The target is the twitching motility protein PilT, from Pseudomonadota.

Target sequence: MSVVVMDASALLALLLKEPGAALVRSHLDDAAMTTVNLAEVVSYYAKQGLPRLSIEALLKPFPIEIIPVDIDLSYDAGMLRPLTLAGGLSLGDRCCLALARRMNRPALTGERRWPEIAEAAGVRVELIR

Starting binder sequence: MSEEVKKVKSELMDERIDLVAETHKILQKGRKTGKINRKEVEEIKSRLISAIEEAAKYPELKELKDDFIGLMKVFLDIDKKFKVV

Co-folded model of the target and the binder:
Amino acid sequence: MSVVVMDASALLALLLKEPGAALVRSHLDDAAMTTVNLAEVVSYYAKQGLPRLSIEALLKPFPIEIIPVDIDLSYDAGMLRPLTLAGGLSLGDRCCLALARRMNRPALTGERRWPEIAEAAGVRVELIR
Amino acid sequence: MSEEVKKVKSELMDERIDLVAETHKILQKGRKTGKINRKEVEEIKSRLISAIEEAAKYPELKELKDDFIGLMKVFLDIDKKFKVV
């Protein structure tokens, strides 16, 4: 049962041993992530030249619940744009917030501007750093 | 699963997380310079072998053992991609 929803920045902090990695590690067994945010993490390694099978091998052991962005979540993420317009949140960021709101769970992120923006969306934010 | 095996599993997962970060560092060096350090690569391979051997002691940890083997394959792909010096 997932108790936080993480974005790509949170997972990358763990994978790269950036500040906040220990907090992310503490949530690995009870975290969820959307397929769009997964695509962002995969894109990071793909830009580095790793083939798909290597990226799968790197990521497979992490017991993060991967949630497909379905039609309803797509509308929810889109509807967040007016509330987050001034903050410049990406589509991936809005998918993360929409899932967190759907699950009534906090969003876990490295993005410092999220707490203020997410309040308007009714989402609690836990900063990893 | 016994408390001993749970502790071993947690320690090996922490080691795997560390080794994933080392994979990133080696990949970055290779991309920046076209070269990767043979001593660093062999050290990581040695840590992977040790982790595989430790996991192999416990049938309950077969999946984790296979996950370390998967990471070894990633390092082998990196060896092929850059000049090892």

All structures and binding outcomes described here were predicted by computation, and none was measured in an assay.

The first mutant of the binder carried isoleucine in place of Leu71, methionine in place of Ile78 and phenylalanine in place of Lys81, all in helix 3. Leu71 and Ile78 had grazed the target's Leu58 and Leu50, respectively, and Lys81 had hydrogen-bonded to the backbone of its Gly49. The predicted effect was strongly negative, and the starting design remained the baseline. No reliable bound arrangement emerged, so the cause was unclear, although phenylalanine could not have supplied the lysine's hydrogen bond.

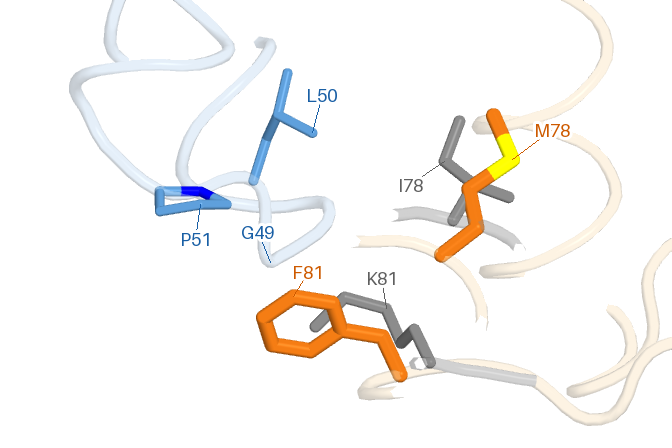
Phenylalanine in place of Lys81 and methionine in place of Ile78, with old side chains gray, new ones orange and the target's Gly49, Leu50 and Pro51 blue. Here and below, any dashes link polar atoms that lie close in one sampled model; the text goes by what most predictions agree on, which may be fewer bonds.

The second mutant put aspartate in place of His24, in helix 1. The histidine had rested against the target's Leu16 and Tyr44 and hydrogen-bonded to the tyrosine. This mutant came out ahead in the prediction and became the baseline. Asp24 kept the same partners, while the binder's Gln28 gained hydrogen bonds to the target's Tyr44 and Gln48, and its Glu63 formed a salt bridge with the target's Lys60. A compact carboxylate accepts a hydrogen bond well from a tyrosine hydroxyl, and it may also have let neighboring residues settle closer.

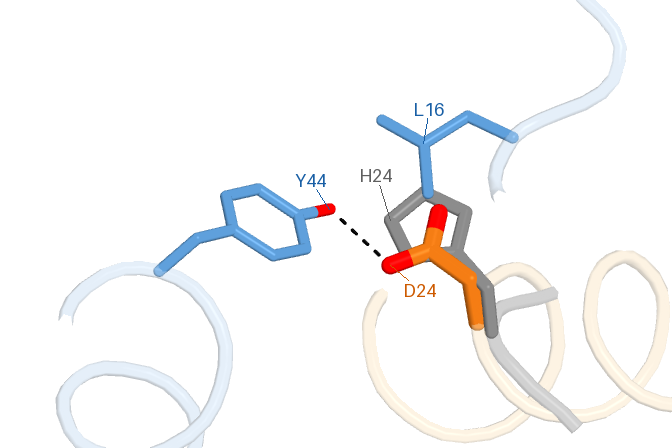
Aspartate in place of His24, with the target's Leu16 and Tyr44.

Next, helix 1 received aspartate in place of Ser10, tryptophan in place of Met13 and tyrosine in place of Arg16. Ser10 had brushed the target's Arg25, and Met13 its Arg25 and Pro61. Arg16 had lain against the target's Pro61 and hydrogen-bonded to the backbone of Ala57 and Leu58. The combination was predicted to be beneficial, and all three substitutions entered the baseline. Asp10 made no lasting contact, but Trp13 and Tyr16 both packed against the target's Pro61 and Phe62, and Tyr16 kept the bond to Leu58. The binder's Val20 also reached Phe62. Fuller coverage of this nonpolar loop probably helped, though no one substitution could be credited.

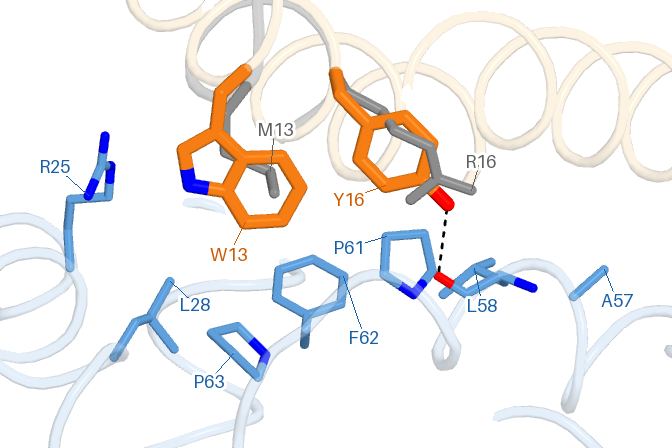
Tyrosine in place of Arg16 and tryptophan in place of Met13, with target residues including Leu58, Pro61 and Phe62.

Serine in place of Asp18 altered a helix 1 residue that had formed a salt bridge with the target's Lys17. The predicted effect was neutral, so aspartate stayed. Ser18 hardly reached the lysine, which suggested that the bridge contributed little, as is common for charge pairs that compete with water.

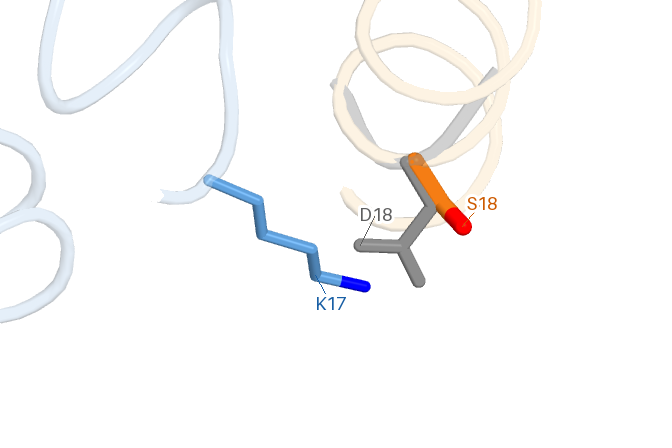
Serine in place of Asp18, with the target's Lys17.

Another mutant combined lysine in place of Glu4, arginine in place of Lys7 and asparagine in place of Asp10. None of these residues, early in helix 1, had been in steady contact with the target. The mutant came out level in the prediction and was not kept. The new side chains made no lasting contact either, which probably explained the tolerance for a change in charge.

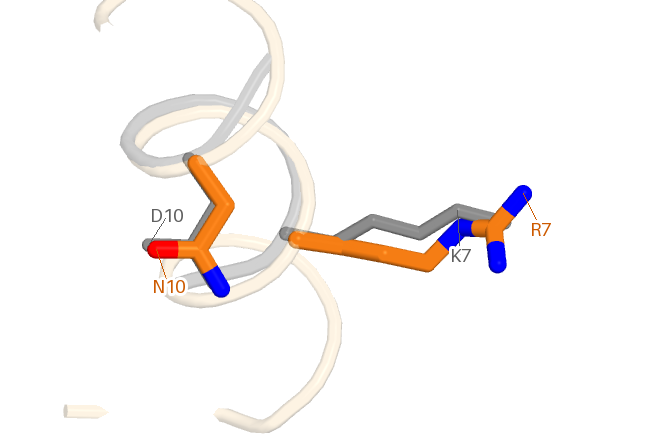
Asparagine in place of Asp10 and arginine in place of Lys7, with no target residue near enough to show.

Glutamine in place of Ile17 was then tried with leucine in place of Asp24 and isoleucine in place of Val74. On the target, Ile17 had packed against Leu14, Arg25 and Phe62, Asp24 had engaged Leu16 and Tyr44, and Val74, in helix 3, had touched Leu50 and Ser54. The mutant fell far behind in the prediction and was discarded. Gln17 hydrogen-bonded to Arg25 but left Leu14, Leu24 shifted to the target's Leu15, Tyr45 and Leu58, and Ile74 traded Leu50 for Leu58. Placing a polar group in a largely nonpolar site and giving up the bond to Tyr44 were both plausible costs.

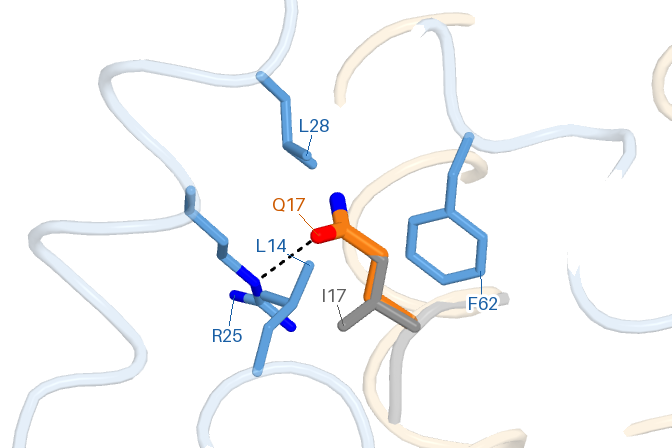
Glutamine in place of Ile17, with the target's Leu14, Arg25, Leu28 and Phe62.

Phenylalanine in place of Leu64 changed a helix 3 position that had no steady target contact. It was predicted to be neutral, and the baseline stood. The binder's Tyr16 gained a hydrogen bond to the backbone of the target's Ala57, but the new ring itself apparently had nothing on the target to pack against.

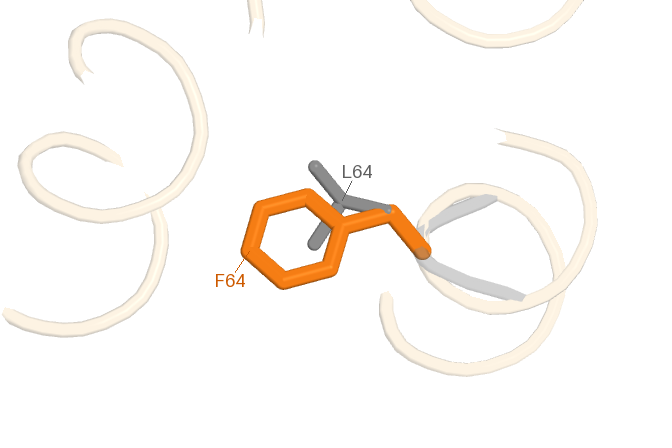
Phenylalanine in place of Leu64, with no target residue close enough to draw.

The next mutant had methionine in place of Trp13, alanine in place of Val20 and valine in place of Ile44. Trp13 had covered the target's Pro61 and Phe62, and Val20 its Leu15, Leu58 and Phe62; Ile44, in helix 2, had no steady partner there. The prediction showed essentially no change, and none was retained. Met13 touched Arg25, Pro61 and Phe62, while Ala20 and Val44 made no lasting contact. Flexible methionine seemed able to stand in for tryptophan, and the valine's packing appeared dispensable in this combination.

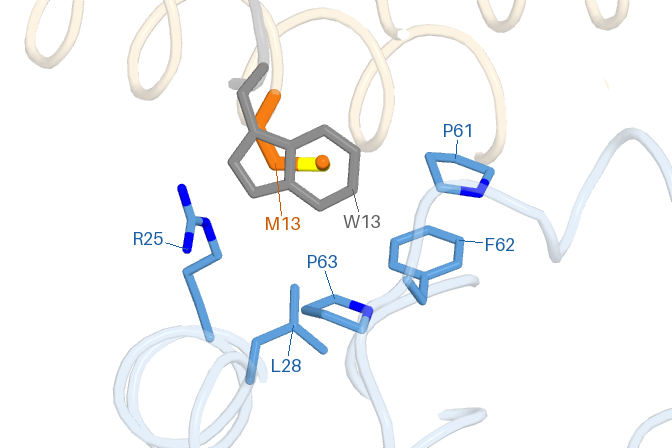
Methionine in place of Trp13, with target residues including Arg25, Pro61 and Phe62.

Glycine in place of Asp14 removed a helix 1 side chain that had formed a salt bridge with the target's Arg25. This substitution was predicted to be neutral and was not adopted. Gly14 scarcely touched the arginine, so this charge pair also seemed to add little.

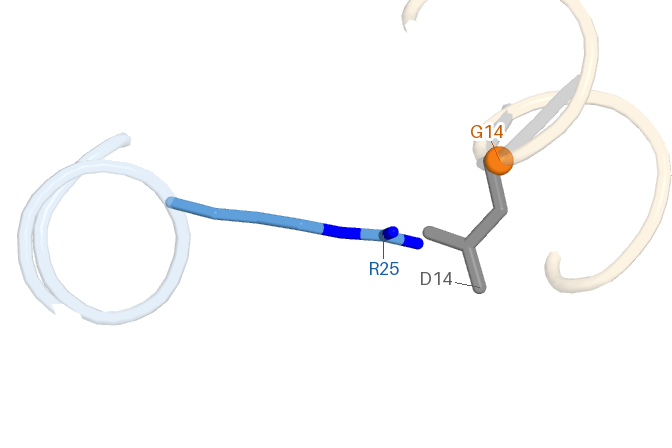
Glycine in place of Asp14, with the target's Arg25.

Glutamate in place of Asp67 lengthened a helix 3 side chain that had formed a salt bridge with the target's Lys60 and packed against its Pro61. The predicted effect was negative, and aspartate was retained. Glu67 still touched Pro61, but the bridge disappeared, as did the contact between the binder's Val74 and the target's Leu50. Since the charge was unchanged, the extra length may have fitted poorly, although the lost contacts alone did not establish the cause.

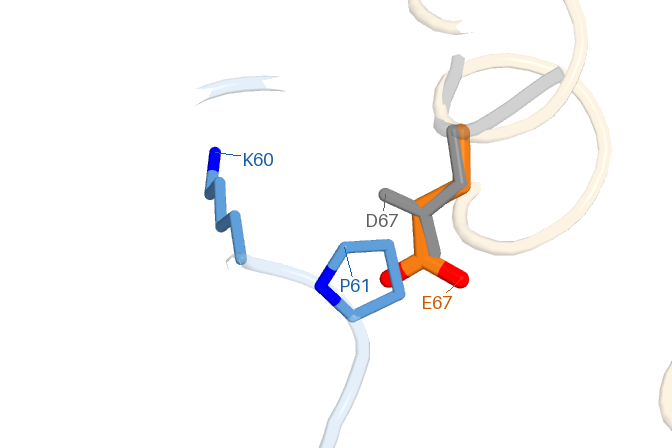
Glutamate in place of Asp67, with the target's Lys60 and Pro61.

A further mutant introduced glutamate in place of Asp18, tyrosine in place of Val20 and lysine in place of Glu63. Asp18 had paired with the target's Lys17, Val20 had sat among its Leu15, Leu58 and Phe62, and Glu63, in helix 3, had only grazed its Lys60. The set was predicted to be highly deleterious and was dropped. No dependable model of the complex resulted. Crowding by a tyrosine in the space of a valine was one possible explanation.

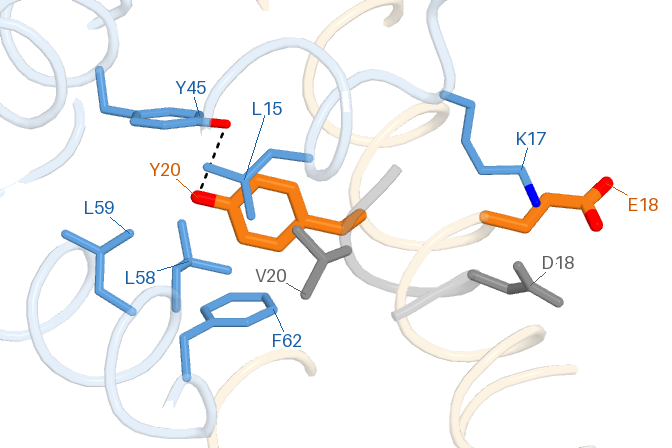
Tyrosine in place of Val20 and glutamate in place of Asp18, with target residues including Leu15, Lys17, Leu58 and Phe62.

Tyrosine in place of Ile17 came with threonine in place of Arg31 and histidine in place of Lys81. Ile17 had contacted the target's Leu14, Arg25 and Phe62; Arg31, in helix 1, had packed against and hydrogen-bonded to its Gln48; and Lys81 had leaned on its Gly49. The predicted effect was strongly negative, leaving the baseline unchanged. Tyr17 kept those partners and added the target's Leu28, but the binder's Trp13 and Val20 lost Phe62. Thr31 and His81 made only glancing contact. The ring may have displaced its neighbors, while the shorter side chains may have lacked reach.

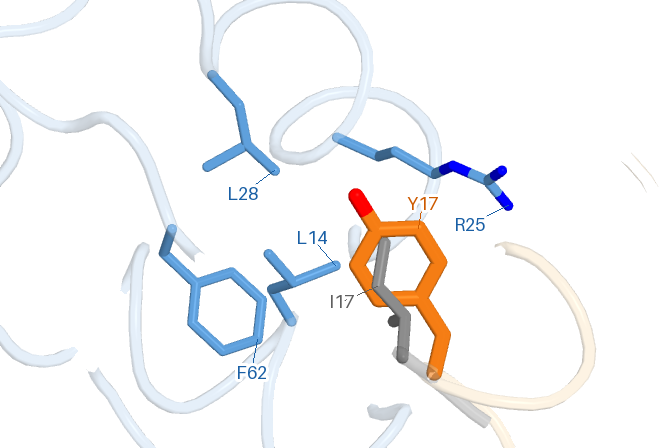
Tyrosine in place of Ile17, with the target's Leu14, Arg25, Leu28 and Phe62.

Helix 1 then received asparagine in place of Asp14, aspartate in place of Tyr16 and valine in place of Ala21. On the target, Asp14 had paired with Arg25, Tyr16 had engaged Leu58, Pro61 and Phe62, and Ala21 had touched Lys17. This mutant came out far behind in the prediction and was set aside. Asn14 hydrogen-bonded to Arg25 and Val21 added the target's Leu14, but Asp16 kept only Pro61, and the binder's Trp13 slipped from Pro61 and Phe62 to Pro63. Because position 14 had tolerated glycine, losing the aromatic ring at 16 was a likelier cause, though it was not tested alone.

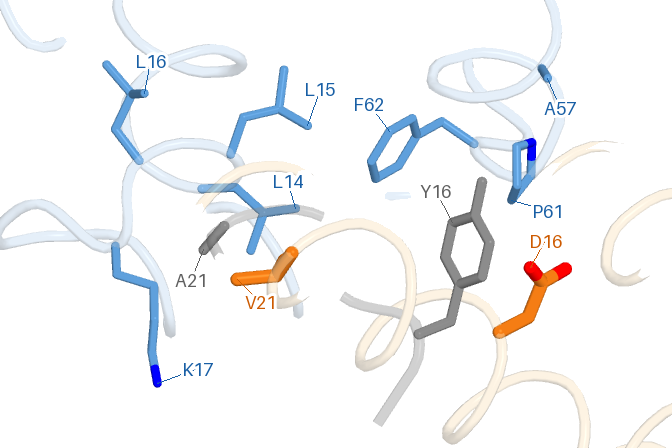
Aspartate in place of Tyr16 and valine in place of Ala21, with target residues including Leu14, Lys17, Pro61 and Phe62.

Methionine in place of Trp13 and alanine in place of Val20 returned, now with serine in place of Glu43. Trp13 and Val20 had shared the nonpolar surface around the target's Phe62, whereas Glu43, in helix 2, had no steady target contact. The predicted effect was neutral, and the baseline was kept. Met13 lay against the target's Arg25 and Pro61, Ala20 brushed its Leu15, and Ser43 found no partner. Smaller nonpolar residues again seemed acceptable at 13 and 20.

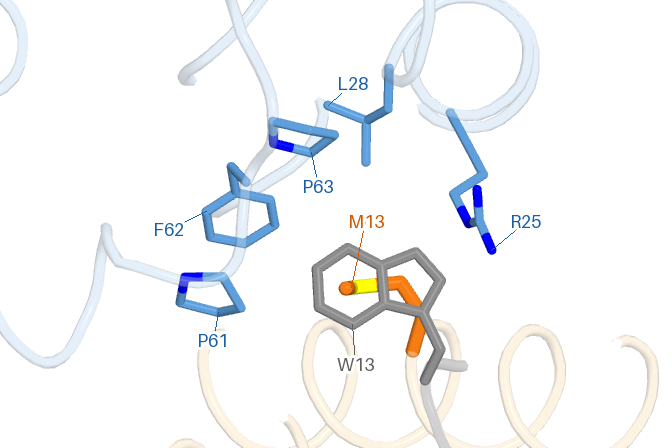
Methionine in place of Trp13, with the target's Arg25, Leu28, Pro61, Phe62 and Pro63.

Methionine in place of Val20, arginine in place of Asp24 and proline in place of Gln28 made up the next mutant. Val20 had packed against the target's Leu15, Leu58 and Phe62, and both Asp24 and Gln28 had hydrogen-bonded to its Tyr44. These substitutions were predicted to be strongly deleterious and were not carried forward. Met20 kept the valine's partners, but Arg24 turned to the backbone of the target's Leu16 and Lys17, and Pro28 only skimmed Tyr44 and Gln48. Losing the bonds to Tyr44 probably hurt, and proline, lacking a backbone amide hydrogen, may have distorted helix 1.

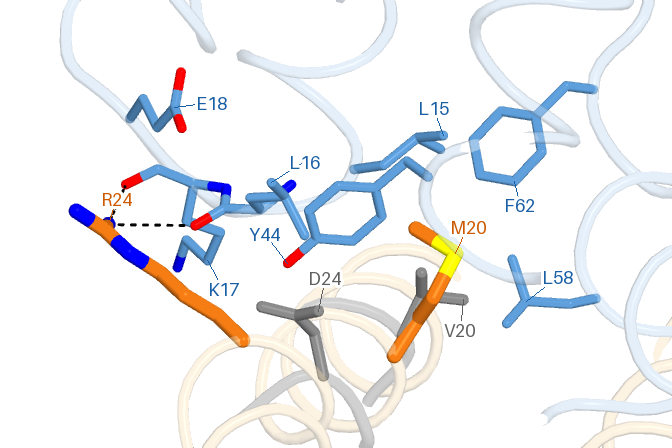
Methionine in place of Val20 and arginine in place of Asp24, with target residues including Leu15, Leu16, Lys17 and Tyr44.

Another mutant carried threonine in place of Trp13, tryptophan in place of Leu27 and histidine in place of Lys81. On the target, Trp13 had covered Pro61 and Phe62, Leu27, in helix 1, had packed against Gln48 and Leu50, and Lys81 had touched Gly49. The predicted effect was large and negative, so the baseline held. Trp27 kept its partners and hydrogen-bonded to the backbone of Gln48, but Thr13 merely grazed Arg25 and His81 had no steady contact. Unlike methionine, threonine was perhaps too short to reach the Pro61 loop, although any of the three could have contributed.

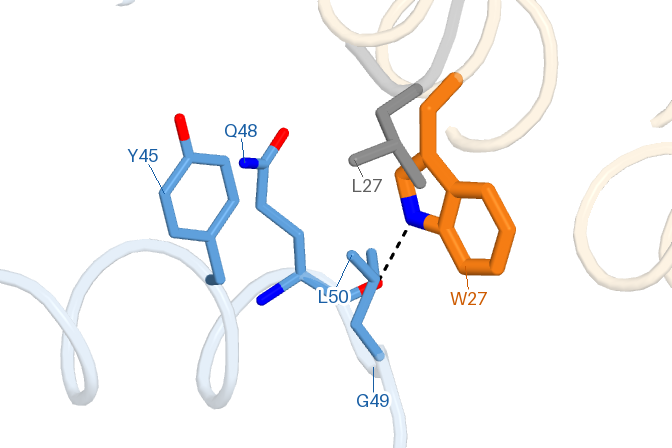
Tryptophan in place of Leu27, with the target's Tyr45, Gln48, Gly49 and Leu50.

Lysine in place of Glu63 was also tested alone, reversing the charge of a residue that had lightly touched the target's Lys60. It came out even in the prediction and was not adopted. Lys63 brushed the target's Pro61, and the binder's Asp67 lost its salt bridge to Lys60. That bridge therefore seemed expendable, making its loss an insufficient explanation for the predicted cost of Glu67.

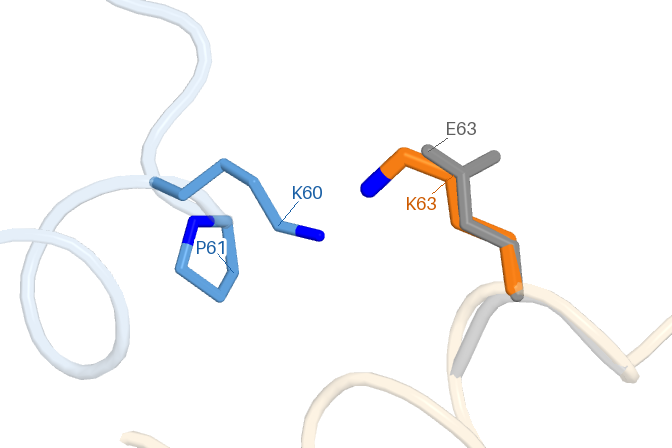
Lysine in place of Glu63, with the target's Lys60 and Pro61.

The best design overall was the third mutant, which combined Asp10, Trp13, Tyr16 and Asp24. It came out far ahead of the starting design in the prediction, and its interface was modelled with confidence.

Final binder sequence: MSEEVKKVKDELWDEYIDLVAETDKILQKGRKTGKINRKEVEEIKSRLISAIEEAAKYPELKELKDDFIGLMKVFLDIDKKFKVV

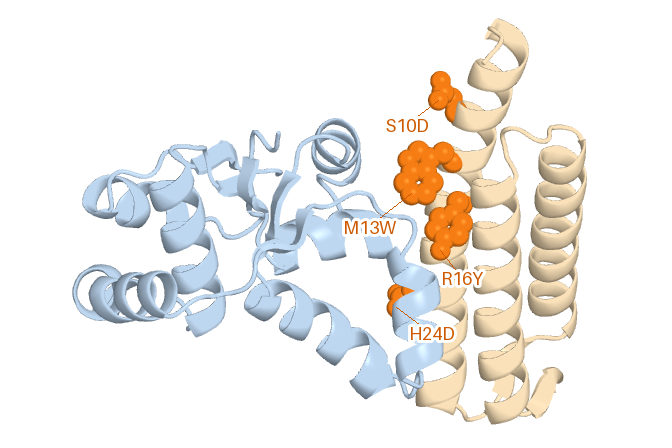
The whole final complex, with the target pale blue, the binder pale orange and side chains that differ from the start as orange spheres.

For this target, the predictions favored a binder whose helix 1 covered the nonpolar surface around Leu14, Leu15, Leu58, Pro61 and Phe62. That meant tryptophan or methionine at binder position 13, tyrosine at 16, isoleucine at 17 and a small nonpolar residue at 20. They also favored aspartate at 24, which joined Gln28 in hydrogen-bonding to the target's Tyr44. The binder's Leu27, Arg31, Val74, Asp77, Ile78 and Lys81 completed the interface along the target's Gln48 to Ser54, though none was tested alone. The salt bridges from binder positions 14 and 18 appeared optional.

The one substitution predicted to be deleterious by itself was glutamate at 67, where the shorter aspartate was preferred. Other warnings came only from combined substitutions: short polar residues at 13 or 16, glutamine or tyrosine at 17, bulky residues at 20 or 27, leucine or arginine at 24, proline at 28, threonine at 31 and rings at 81.